The target is UPF0235 protein CVU56_01390, from unclassified Deltaproteobacteria.

Target sequence: MSAIESLPEGCRIHLHVAPRASRTKVAGLHDGRIKLTVAAPPVEGRANEEIVKFLARALHVGRTSVRVVSGESGKRKVVEVEGVSAADAIALLGVEEG

Starting antibody Fv, numbered sequentially along each chain, with its residues marked VH or VL throughout: VH: QVQLVQSGAEVKKPGSSVKVSCKASGGIDDNQLYSWVRQAPGQGLEWMGWITLEVETANYAQKFQGRVIITADESSNTAYMELNSLKSEDTAVYYCAKDEIDPDRDDSGGLSIAFDIWGQGTMVTVSS VL: DIVLTQTPLSLPVSLGDQASISCRSSQSPPPKLGRRTVHWYLQKPGQSPKLLIYKTSIRASGVPDRFSGSGSGTDFTLKISRVEAEDLGVYFCSQSERAFLLTFGAGTKLELK

This is the structural model for those sequences.
């Protein structure tokens, strides 16, 4: 399964989240998921806010286009993004070919 | 009000390399995407590639794959473009540019890259 | 590969004239997301390009309302309702279909007759 899947109006991104990092960044792939370090405590809401902020900036879309749809309280999160194709998300996040 | 300031003009010999810097200053910058565009004398604009500072992974136009290296230093808000194996046809003004248009304000969806902030340009002359 | 074809390549005008510049995108597979949009830049002699119109029809900050953009599909137009001296220079259209596929038209020089 690809870490970034196509949707009719955007893409779905499968994350493995490592909170309490010094900065938010893409750190490669982990078990078919994009590993994302997150500069926020693992408090529900805080990490998800940082993830949404980071992905909106990295994907060059507004924050309302980015939603955490699964795993809101866990390390394995699913994020849906409107208006960005899976191919463009792969290029913008630097995760070449998944 | 973001400003882009580029390094100074350079004169280079064929076969050598050049590295041009582009520093963002003057305001809070939410958009971290830097692009490089060149313009040979009397010619049009040619896109070379771009980088986002958050990811530090560059994307290149096919023509420049293998000869250009675009890098960034997020801590100094500076992007760099290095062009290797220079030829006389690489003589051009090299611009950095940013898309600072707020996608939240427009909310029109979809990826669209428009450069509203441009550096002053760096002339690179390649002559034997 | 997107090719943007601008016409005319040179547009001589008198001040006060209406001017119209065309940008045509090559035939490519329809994008899955979003619409094709075109951006317009003006480059005056000795200056960096400046953004005029983005996403086909939206004027950038500080751009006078005598500039308007329109178009859809593969055909896009920039219009200037009354040309002023500061409008002289070279106009470029650009398009991005994907994050790593950005291109510019060859330019249209707006110049005094």
């Amino acid at each position: 399964m690809s870490a970034i899947e196509s949707l009719p109006e955007g893409c779905r991104i499968h994350l493995h989240v490592a909170p309490r990092a010094s900065r938010t960044k893409v750190a490669g792939l982990h078990d078919g998921r994009i590993k994302l370090t997150v500069a926020a405590p693992p408090v529900e809401g805080r990490a998800n806010e940082e993830i949404v902020k980071f992905l909106a900036r990295a994907l060059h879309v507004g924050r309302t286009s980015v939603r955490v749809v699964s795993g809101e309280s866990g390390k394995r999160k699913v994020v849906e993004v409107e208006g960005v194709s899976a191919a463009d998300a792969i290029a913008l996040l630097g995760v070449e070919e998944g | 009000q973001v400003q882009l300031v580029q390094s100074g003009a350079e004169v280079k010999k064929p076969g050598s390399s050049v590295k041009v810097s582009c520093k963002a200053s003057g305001g809070i910058d939410d958009n971290q995407l830097y692009s490089w565009v060149r313009q040979a004398p009397g010619q049009g604009l040619e896109w070379m590639g771009w980088i986002t500072l958050e990811v530090e992974t560059a994307n290149y136009a096919q023509k420049f794959q293998g000869r250009v290296i675009i890098t960034a230093d997020e801590s100094s808000n500076t992007a760099y473009m290095e062009l290797n194996s220079l030829k006389s046809e690489d003589t051009a003004v090299y611009y950095c540019a940013k898309d600072e248009i707020d996608p939240d304000r427009d909310d029109s969806g979809g990826l669209s890259i428009a450069f509203d902030i441009w550096g002053q340009g760096t002339m690179v002359t390649v002559s034997s | 590969d997107i090719v943007l074809t601008q016409t005319p390549l040179s547009l001589p005008v008198s001040l006060g004239d209406q001017a119209s510049i065309s940008c045509r995108s090559s035939q490519s597979p329809p994008p899955k997301l979003g619409r094709r949009t075109v951006h317009w830049y003006l480059q005056k002699p000795g200056q960096s390009p400046k953004l005029l119109i983005y996403k086909t029809s939206i004027r950038a900050s500080g751009v006078p309302d005598r500039f308007s953009g329109s178009g859809s599909g593969t055909d896009f137009t920039l219009k200037i309702s009354r040309v002023e001296a500061e409008d002289l220079g070279v106009y470029f259209c650009s398009q991005s279909e994907r994050a790593f596929l950005l291109t510019f038209g060859a330019g249209t020089k707006l110049e005094l007759k």

All structures and outcomes here are computed, not measured, and may not reflect real binding.

Benchmarked against the starting design, the first parent, VH Thr57Tyr + VH Asp104Arg + VH Ser112Glu + VL Leu33Tyr ranks lower for predicted binding. In the parent, VH Thr57 rests on target Gly94 and VL Leu33 on target Glu9, Gly10 and Ser85, while the other two positions only graze the target. Bulky tyrosines may crowd those spots, but the variant has no reliable pose in which to check, so the cause stays open.

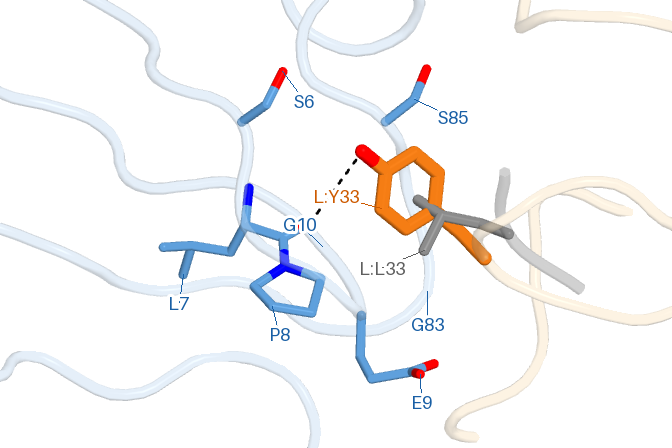
VL Leu33Tyr near target Glu9, Gly10 and Ser85, with the old side chain in gray, the new one in orange and target residues in blue. These views use one predicted model apiece and draw its polar contacts as dashes; some don't hold up in repeat predictions, and the text doesn't count them.

VH Asn31Ser + VH Gln32Asp + VH Pro103Asp + VH Asp104Thr is predicted to weaken binding. None of the original residues makes more than glancing contact, with VH Pro103 and VH Asp104 skimming the target's Val61 to Arg63 stretch. The variant cannot be placed with confidence, and the old contacts do not explain the drop.

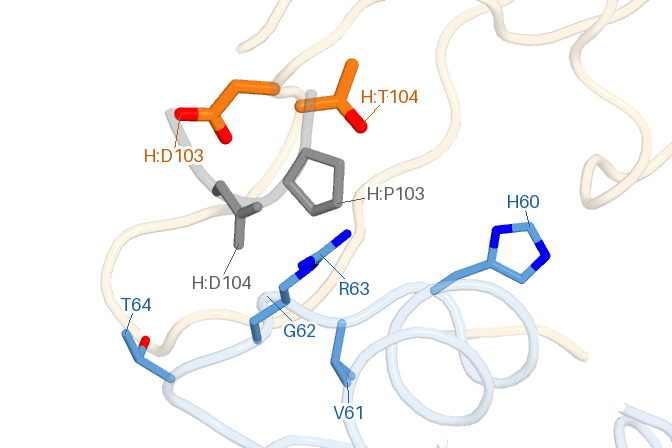
VH Pro103Asp + VH Asp104Thr beside the target stretch from His60 to Thr64.

For VH Trp50Phe, the call is that predicted binding is flat. The smaller ring still packs against target Leu92, and VL Lys32 picks up a contact with target Glu9. Either aromatic side chain seems able to cover this leucine. The parent keeps its tryptophan.

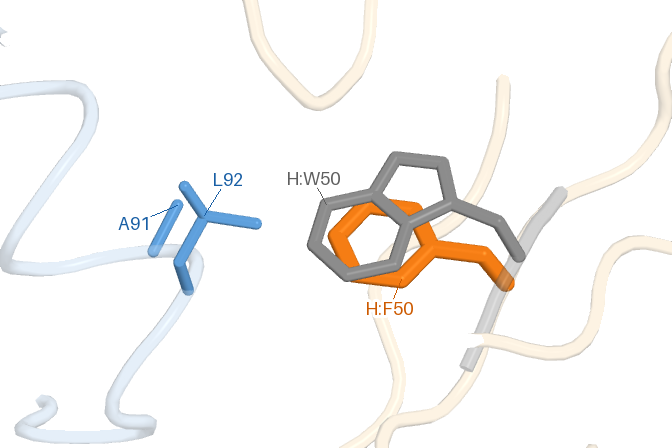
VH Trp50Phe next to target Ala91 and Leu92.

Grafting VH Asp99Trp + VL Leu33Phe onto the parent leaves its modelled grip about the same. VH Asp99 gives up its hydrogen bond to target His60, and the tryptophan finds no lasting contact. VH Leu111 also loses its backbone bond to target Gly83. In return, VL Phe33 lies across target Glu9 and Gly83 to Ser85, and VH Ile101 reaches target Arg57 and His60. Gains and losses plausibly cancel, and neither substitution is kept.

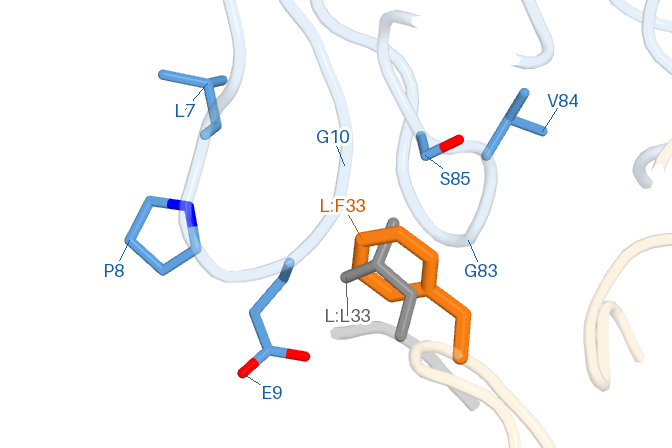
VL Leu33Phe by target Glu9, Gly83, Val84 and Ser85.

VH Ile101Tyr comes out as affinity-enhancing in the prediction. The isoleucine, in CDR-H3, has no steady contact with the target. Tyrosine packs against target Arg57 and His60 and hydrogen-bonds to the backbone of target Ala56 and Val61, where a helix gives way to a loop. Its chemistry appears to suit the spot: a flat ring can lie against arginine and histidine, and a hydroxyl can reach exposed backbone. As the only substitution, it earns the credit, and this variant becomes the parent.

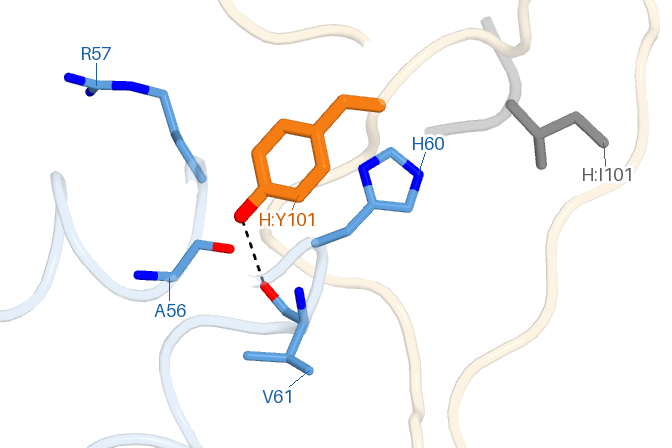
VH Ile101Tyr among target Ala56, Arg57, His60 and Val61, with the old binder laid onto the new pose.

The VH Glu54Leu + VH Asn59Pro + VH Tyr101Asn + VL Phe100Tyr variant is expected to be a weaker binder than the parent. Leucine cannot maintain the salt bridge from VH Glu54 to target Arg57, and proline drops the hydrogen bond from VH Asn59 to the backbone of target Ala91. VH Asn101 still touches target Arg57 and His60, but bonds to the Arg57 backbone in place of Ala56 and Val61. VL Tyr100 leaves target His60 and Leu92. Any of these changes could contribute.

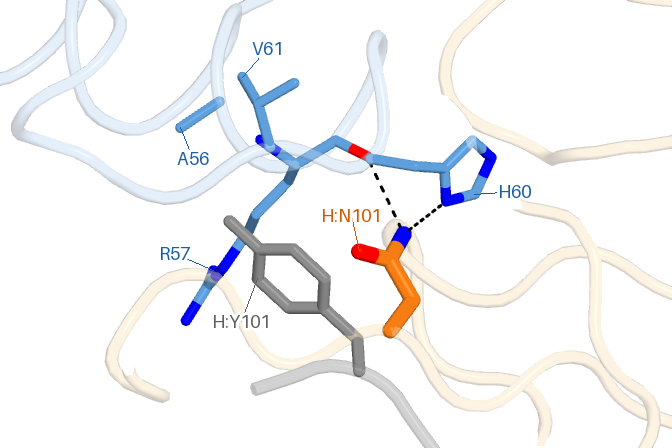
VH Tyr101Asn with target Ala56, Arg57, His60 and Val61.

Set against the parent, VH Asp99Leu + VH Pro103Asp + VH Leu111Ala + VH Ile113Thr ranks far lower for predicted binding. All four sit in CDR-H3. In the parent, VH Asp99 and VH Leu111 both contact target His60, and the backbones of VH Pro103 and VH Leu111 bond to target Arg63 and Gly83. Changing so much of the loop may undermine its hold around the histidine, though no trustworthy pose emerges to show it.

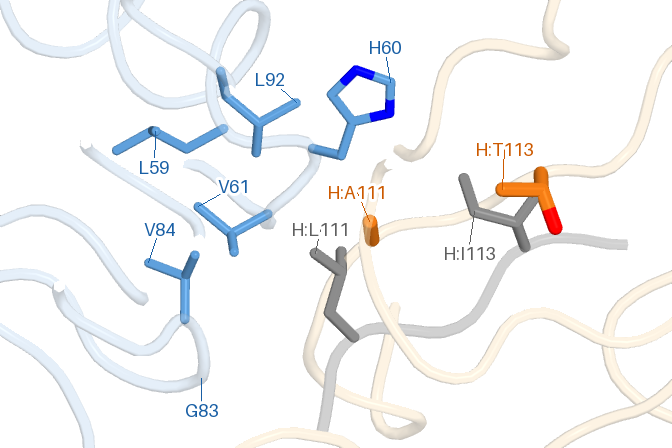
VH Leu111Ala + VH Ile113Thr near target His60, Gly83 and Val84.

VH Trp50Phe + VH Glu54Lys + VH Asp107Thr + VL Arg98Asn weakens computed binding. The charge reversal at VH position 54 removes the salt bridge to target Arg57, and in a shifted pose the lysine bonds to the backbone of target Val26 but sits close to target Lys25, another positive charge. VH Thr107 loses the aspartate's hold on target Val61 and Gly62, and VH Phe50 only brushes target Ala91. Since VH Trp50Phe alone was neutral in an earlier parent, the charge reversal and the lost CDR-H3 contacts are likelier causes.

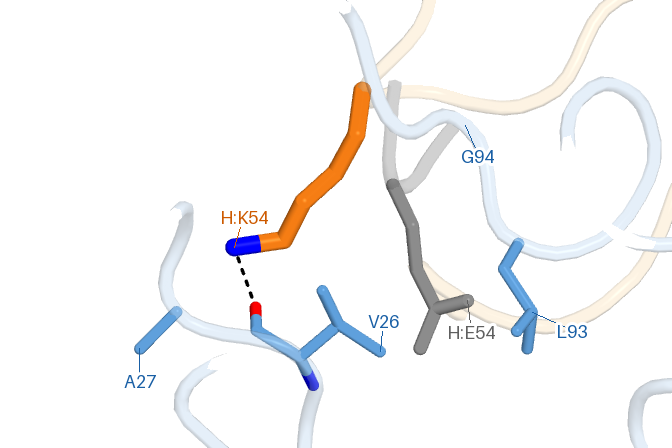
VH Glu54Lys near target Val26, Ala27, Leu93 and Gly94, with the old binder laid onto the new pose.

Here is the call for VH Asn31Tyr + VH Thr52Asn + VH Leu53Thr + VH Gly109Ser: predicted binding is up. Of the new residues, only VH Asn52 in CDR-H2 holds a steady contact. Where threonine merely grazed target Leu92, the longer amide hydrogen-bonds to the backbone of both Ala58 and Leu92, bridging two target helices. VH Glu54 also settles against target Ala58, while VH Asn59 loses its bond to target Ala91. The bridge is a plausible explanation, although no variant isolates it. All four substitutions pass into the new parent.

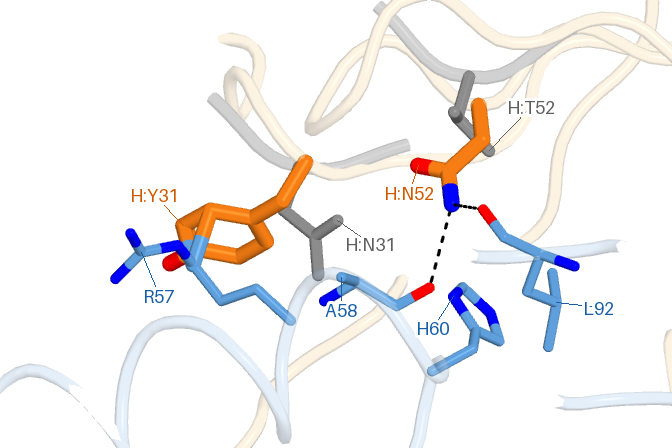
VH Thr52Asn + VH Asn31Tyr with target Arg57, Ala58, His60 and Leu92.

Adding VH Leu111Pro + VL Thr37Leu to the parent leaves its predicted grip essentially unchanged. Proline trades the leucine's packing on target His60 and Asp88 for target Val61 and Val84, reasonable partners for a small nonpolar ring. VL position 37 stays out of steady contact, and VH Asp30 gains a salt bridge to target Arg57. It looks like an even exchange, and the parent stands.

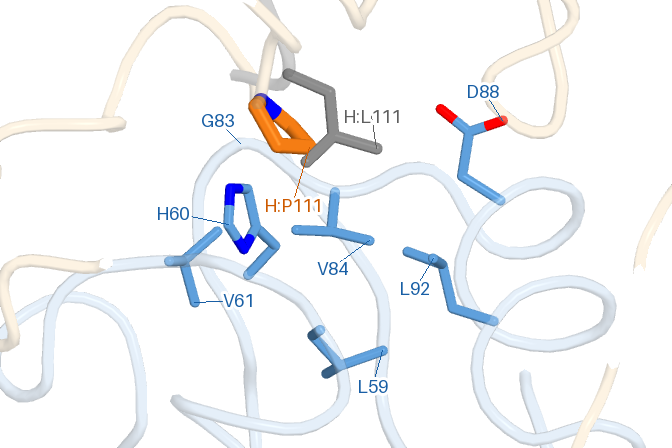
VH Leu111Pro amid target His60, Val61, Val84 and Asp88.

The prediction labels VH Leu33Met + VH Asn52Met + VH Glu56Tyr + VL Phe100Ile affinity-reducing. VH Met52 packs on target Phe54 and Ala58 but cannot make the asparagine's side-chain hydrogen bonds. The pose shifts, and VH Glu54 loses its salt bridge to target Arg57. There is new packing, including VH Met33 on target Arg57, VH Tyr56 on target Val26 and Ala27, and VL Ile100 on target Asp88. It apparently does not make up for the lost polar contacts.

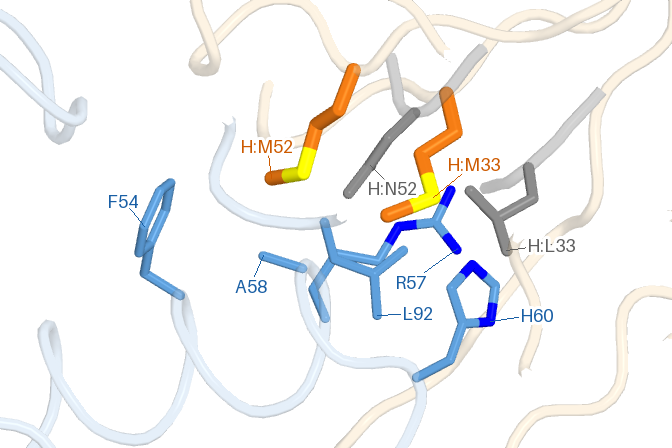
VH Asn52Met + VH Leu33Met near target Phe54, Arg57, Ala58, His60 and Leu92.

With VH Tyr31Leu + VH Leu33Arg + VH Tyr101Gln + VH Pro103Glu, the modelled binder is much weaker than the parent. Some new contacts look attractive: VH Arg33 hydrogen-bonds to target His60, and VH Glu103 forms salt bridges with target Lys53, Arg57 and Arg63. But VH Gln101 retains almost none of the tyrosine's contacts, the binder moves, and VH Asn52 loses its bridge. Extra salt bridges seem a poor trade for those anchors.

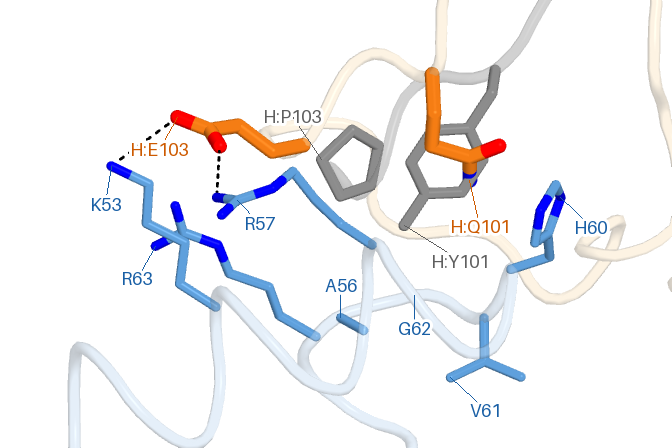
VH Tyr101Gln + VH Pro103Glu with target Lys53, Arg57, His60, Val61 and Arg63.

Compared with the parent, VH Tyr101Ile + VH Pro103Leu ranks far lower in predicted binding. Back at VH position 101, isoleucine again makes no steady contact, forfeiting the ring packing and backbone hydrogen bonds. VH Leu103 packs on target His60, and its backbone bond moves from target Arg63 to Gly62. Given the earlier gain from VH Ile101Tyr alone, the reversion probably accounts for much of the drop.

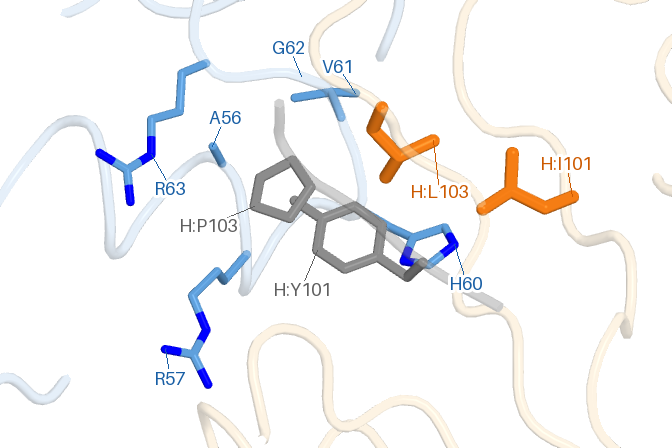
VH Tyr101Ile + VH Pro103Leu along target Ala56, Arg57 and His60 to Arg63.

VH Ser108Glu + VL Leu33Gln + VL Ala99Lys + VL Phe100Tyr is expected to weaken binding sharply. Polar VL Gln33 gives up the leucine's packing on target Glu9, Gly83 and Ser85, and VH Glu108 makes no stable contact. VL Lys99 reaches in to target His60, Val84 and Leu92, while VL Tyr100 moves off Leu92 to target Asp88 and Ala91. VH Asn52 loses its bond to target Leu92 too. A long, charged residue on this largely nonpolar patch may disturb its neighbours, even though VH Tyr101 is still present.

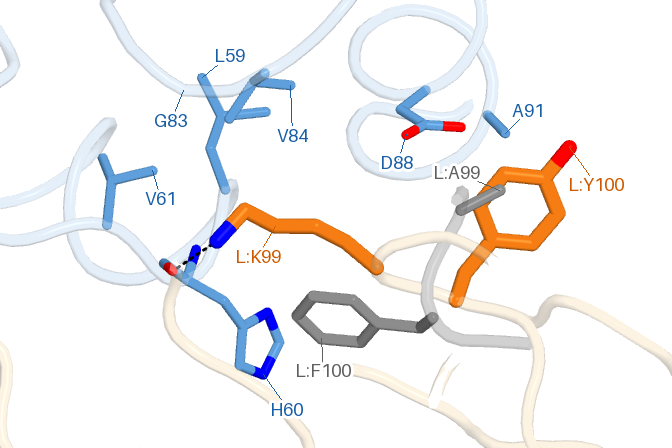
VL Ala99Lys + VL Phe100Tyr near target His60, Val84, Asp88 and Ala91, with the old binder laid onto the new pose.

The call on VH Leu33Gly + VH Tyr101Thr is that computed binding is far down. Both original side chains pack on target His60. Glycine has nothing to put there, and threonine is seemingly too short to do more than brush it. VH Trp50 moves onto the histidine and VH Pro103 onto target Ala56 and Arg57, but the tyrosine's hydrogen bonds are gone, as is the bond from VH Asn52 to target Leu92.

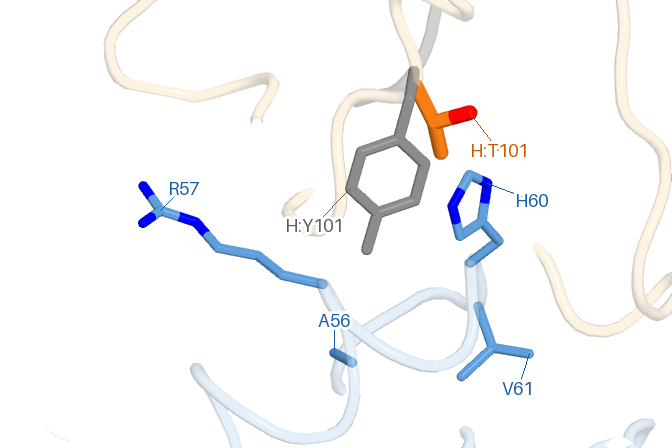
VH Tyr101Thr facing target Ala56, Arg57, His60 and Val61.

Grafting VH Pro103Glu + VL Phe100Leu onto the parent improves its predicted grip. VH Glu103 keeps the backbone bond to target Arg63 and now packs against that residue, with no salt bridge. In CDR-L3, VL Leu100 keeps the contact with target Leu92 and adds packing and a backbone hydrogen bond to target Asp88, perhaps because the smaller side chain fits closer to the helix. VH Arg105 also gains bonds to the backbone of target His60 and Gly62, and VH Trp50 packs on target Ala91. The two substitutions cannot be credited separately, and both join the parent. VH Pro103Glu earlier accompanied a large predicted loss, so its company evidently matters.

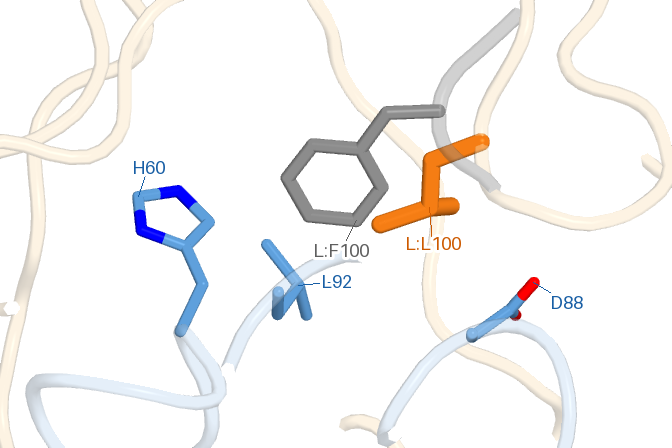
VL Phe100Leu with target His60, Asp88 and Leu92.

VH Thr53Glu + VH Thr57Gln + VH Tyr101Trp + VH Gly110Asn is predicted to be strongly affinity-reducing. Contacts at VH positions 53, 57 and 110 hardly change. VH Trp101 still packs on target Arg57 and His60, but loses target Ala56 and the hydrogen bond to the Val61 backbone. VH Arg105 sheds its new backbone bonds, and VH Asp107 leaves target Val61. An aromatic ring alone may not suffice here, with tyrosine's size and hydroxyl both likely to matter. The parent is retained.

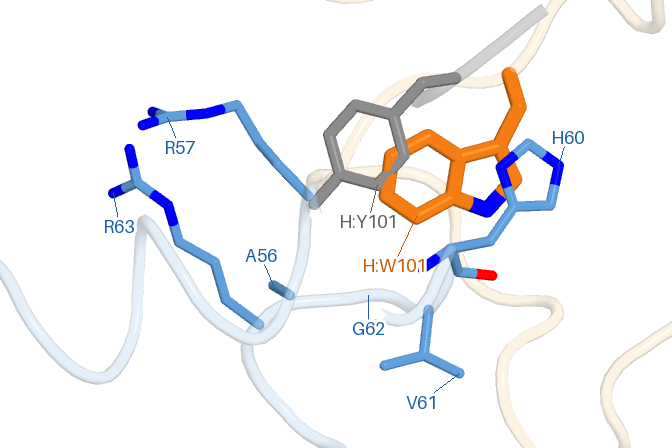
VH Tyr101Trp beside target Ala56, Arg57 and His60 to Arg63.

The best design overall carries VH Asn31Tyr + VH Thr52Asn + VH Leu53Thr + VH Ile101Tyr + VH Pro103Glu + VH Gly109Ser + VL Phe100Leu. It ranks far above the start for predicted binding, with a confidently modelled interface.

Final sequence: VH: QVQLVQSGAEVKKPGSSVKVSCKASGGIDDYQLYSWVRQAPGQGLEWMGWINTEVETANYAQKFQGRVIITADESSNTAYMELNSLKSEDTAVYYCAKDEYDEDRDDSSGLSIAFDIWGQGTMVTVSS VL: DIVLTQTPLSLPVSLGDQASISCRSSQSPPPKLGRRTVHWYLQKPGQSPKLLIYKTSIRASGVPDRFSGSGSGTDFTLKISRVEAEDLGVYFCSQSERALLLTFGAGTKLELK

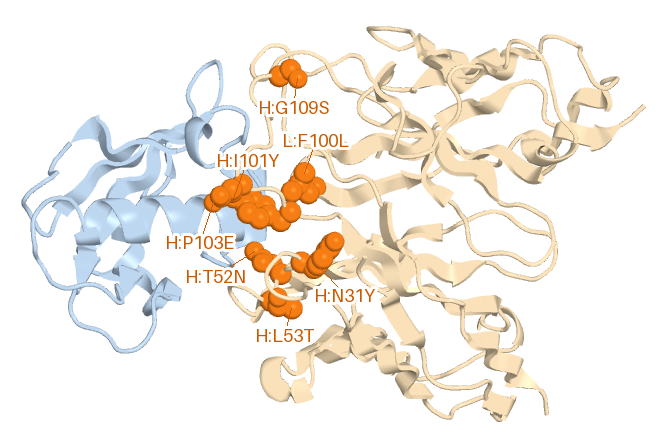
The whole final complex, with the target in pale blue, the binder in pale orange and side chains that differ from the start as orange spheres.

The predictions favor a binder that surrounds target His60 and hydrogen-bonds to the exposed backbone nearby. The clearest preference is tyrosine at VH position 101, with its ring on target Arg57 and His60 and a bond to the Val61 backbone. Every variant replacing it fares worse, although each also carries other substitutions. VH Leu33, Asp99, Arg105 and Leu111 help enclose the histidine, and VH Glu103 pairs with the backbone of target Arg63.

In CDR-H2, the predictions favor an amide at VH position 52 to bridge target Ala58 and Leu92, and an acid at VH position 54 to meet target Arg57. The helix bearing target Asp88, Ala91 and Leu92 suits nonpolar partners: an aromatic at VH position 50, a small alanine at VL position 99 and leucine at VL position 100. VL position 33 takes leucine, or apparently phenylalanine, against target Glu9 and Gly83 to Ser85.

The changes to avoid, judging from variants with several substitutions, are a positive charge at VH position 54, polar or charged side chains at those VL packing positions, and any new packing or salt bridge that costs the backbone hydrogen bonds of VH Tyr101 and VH Asn52.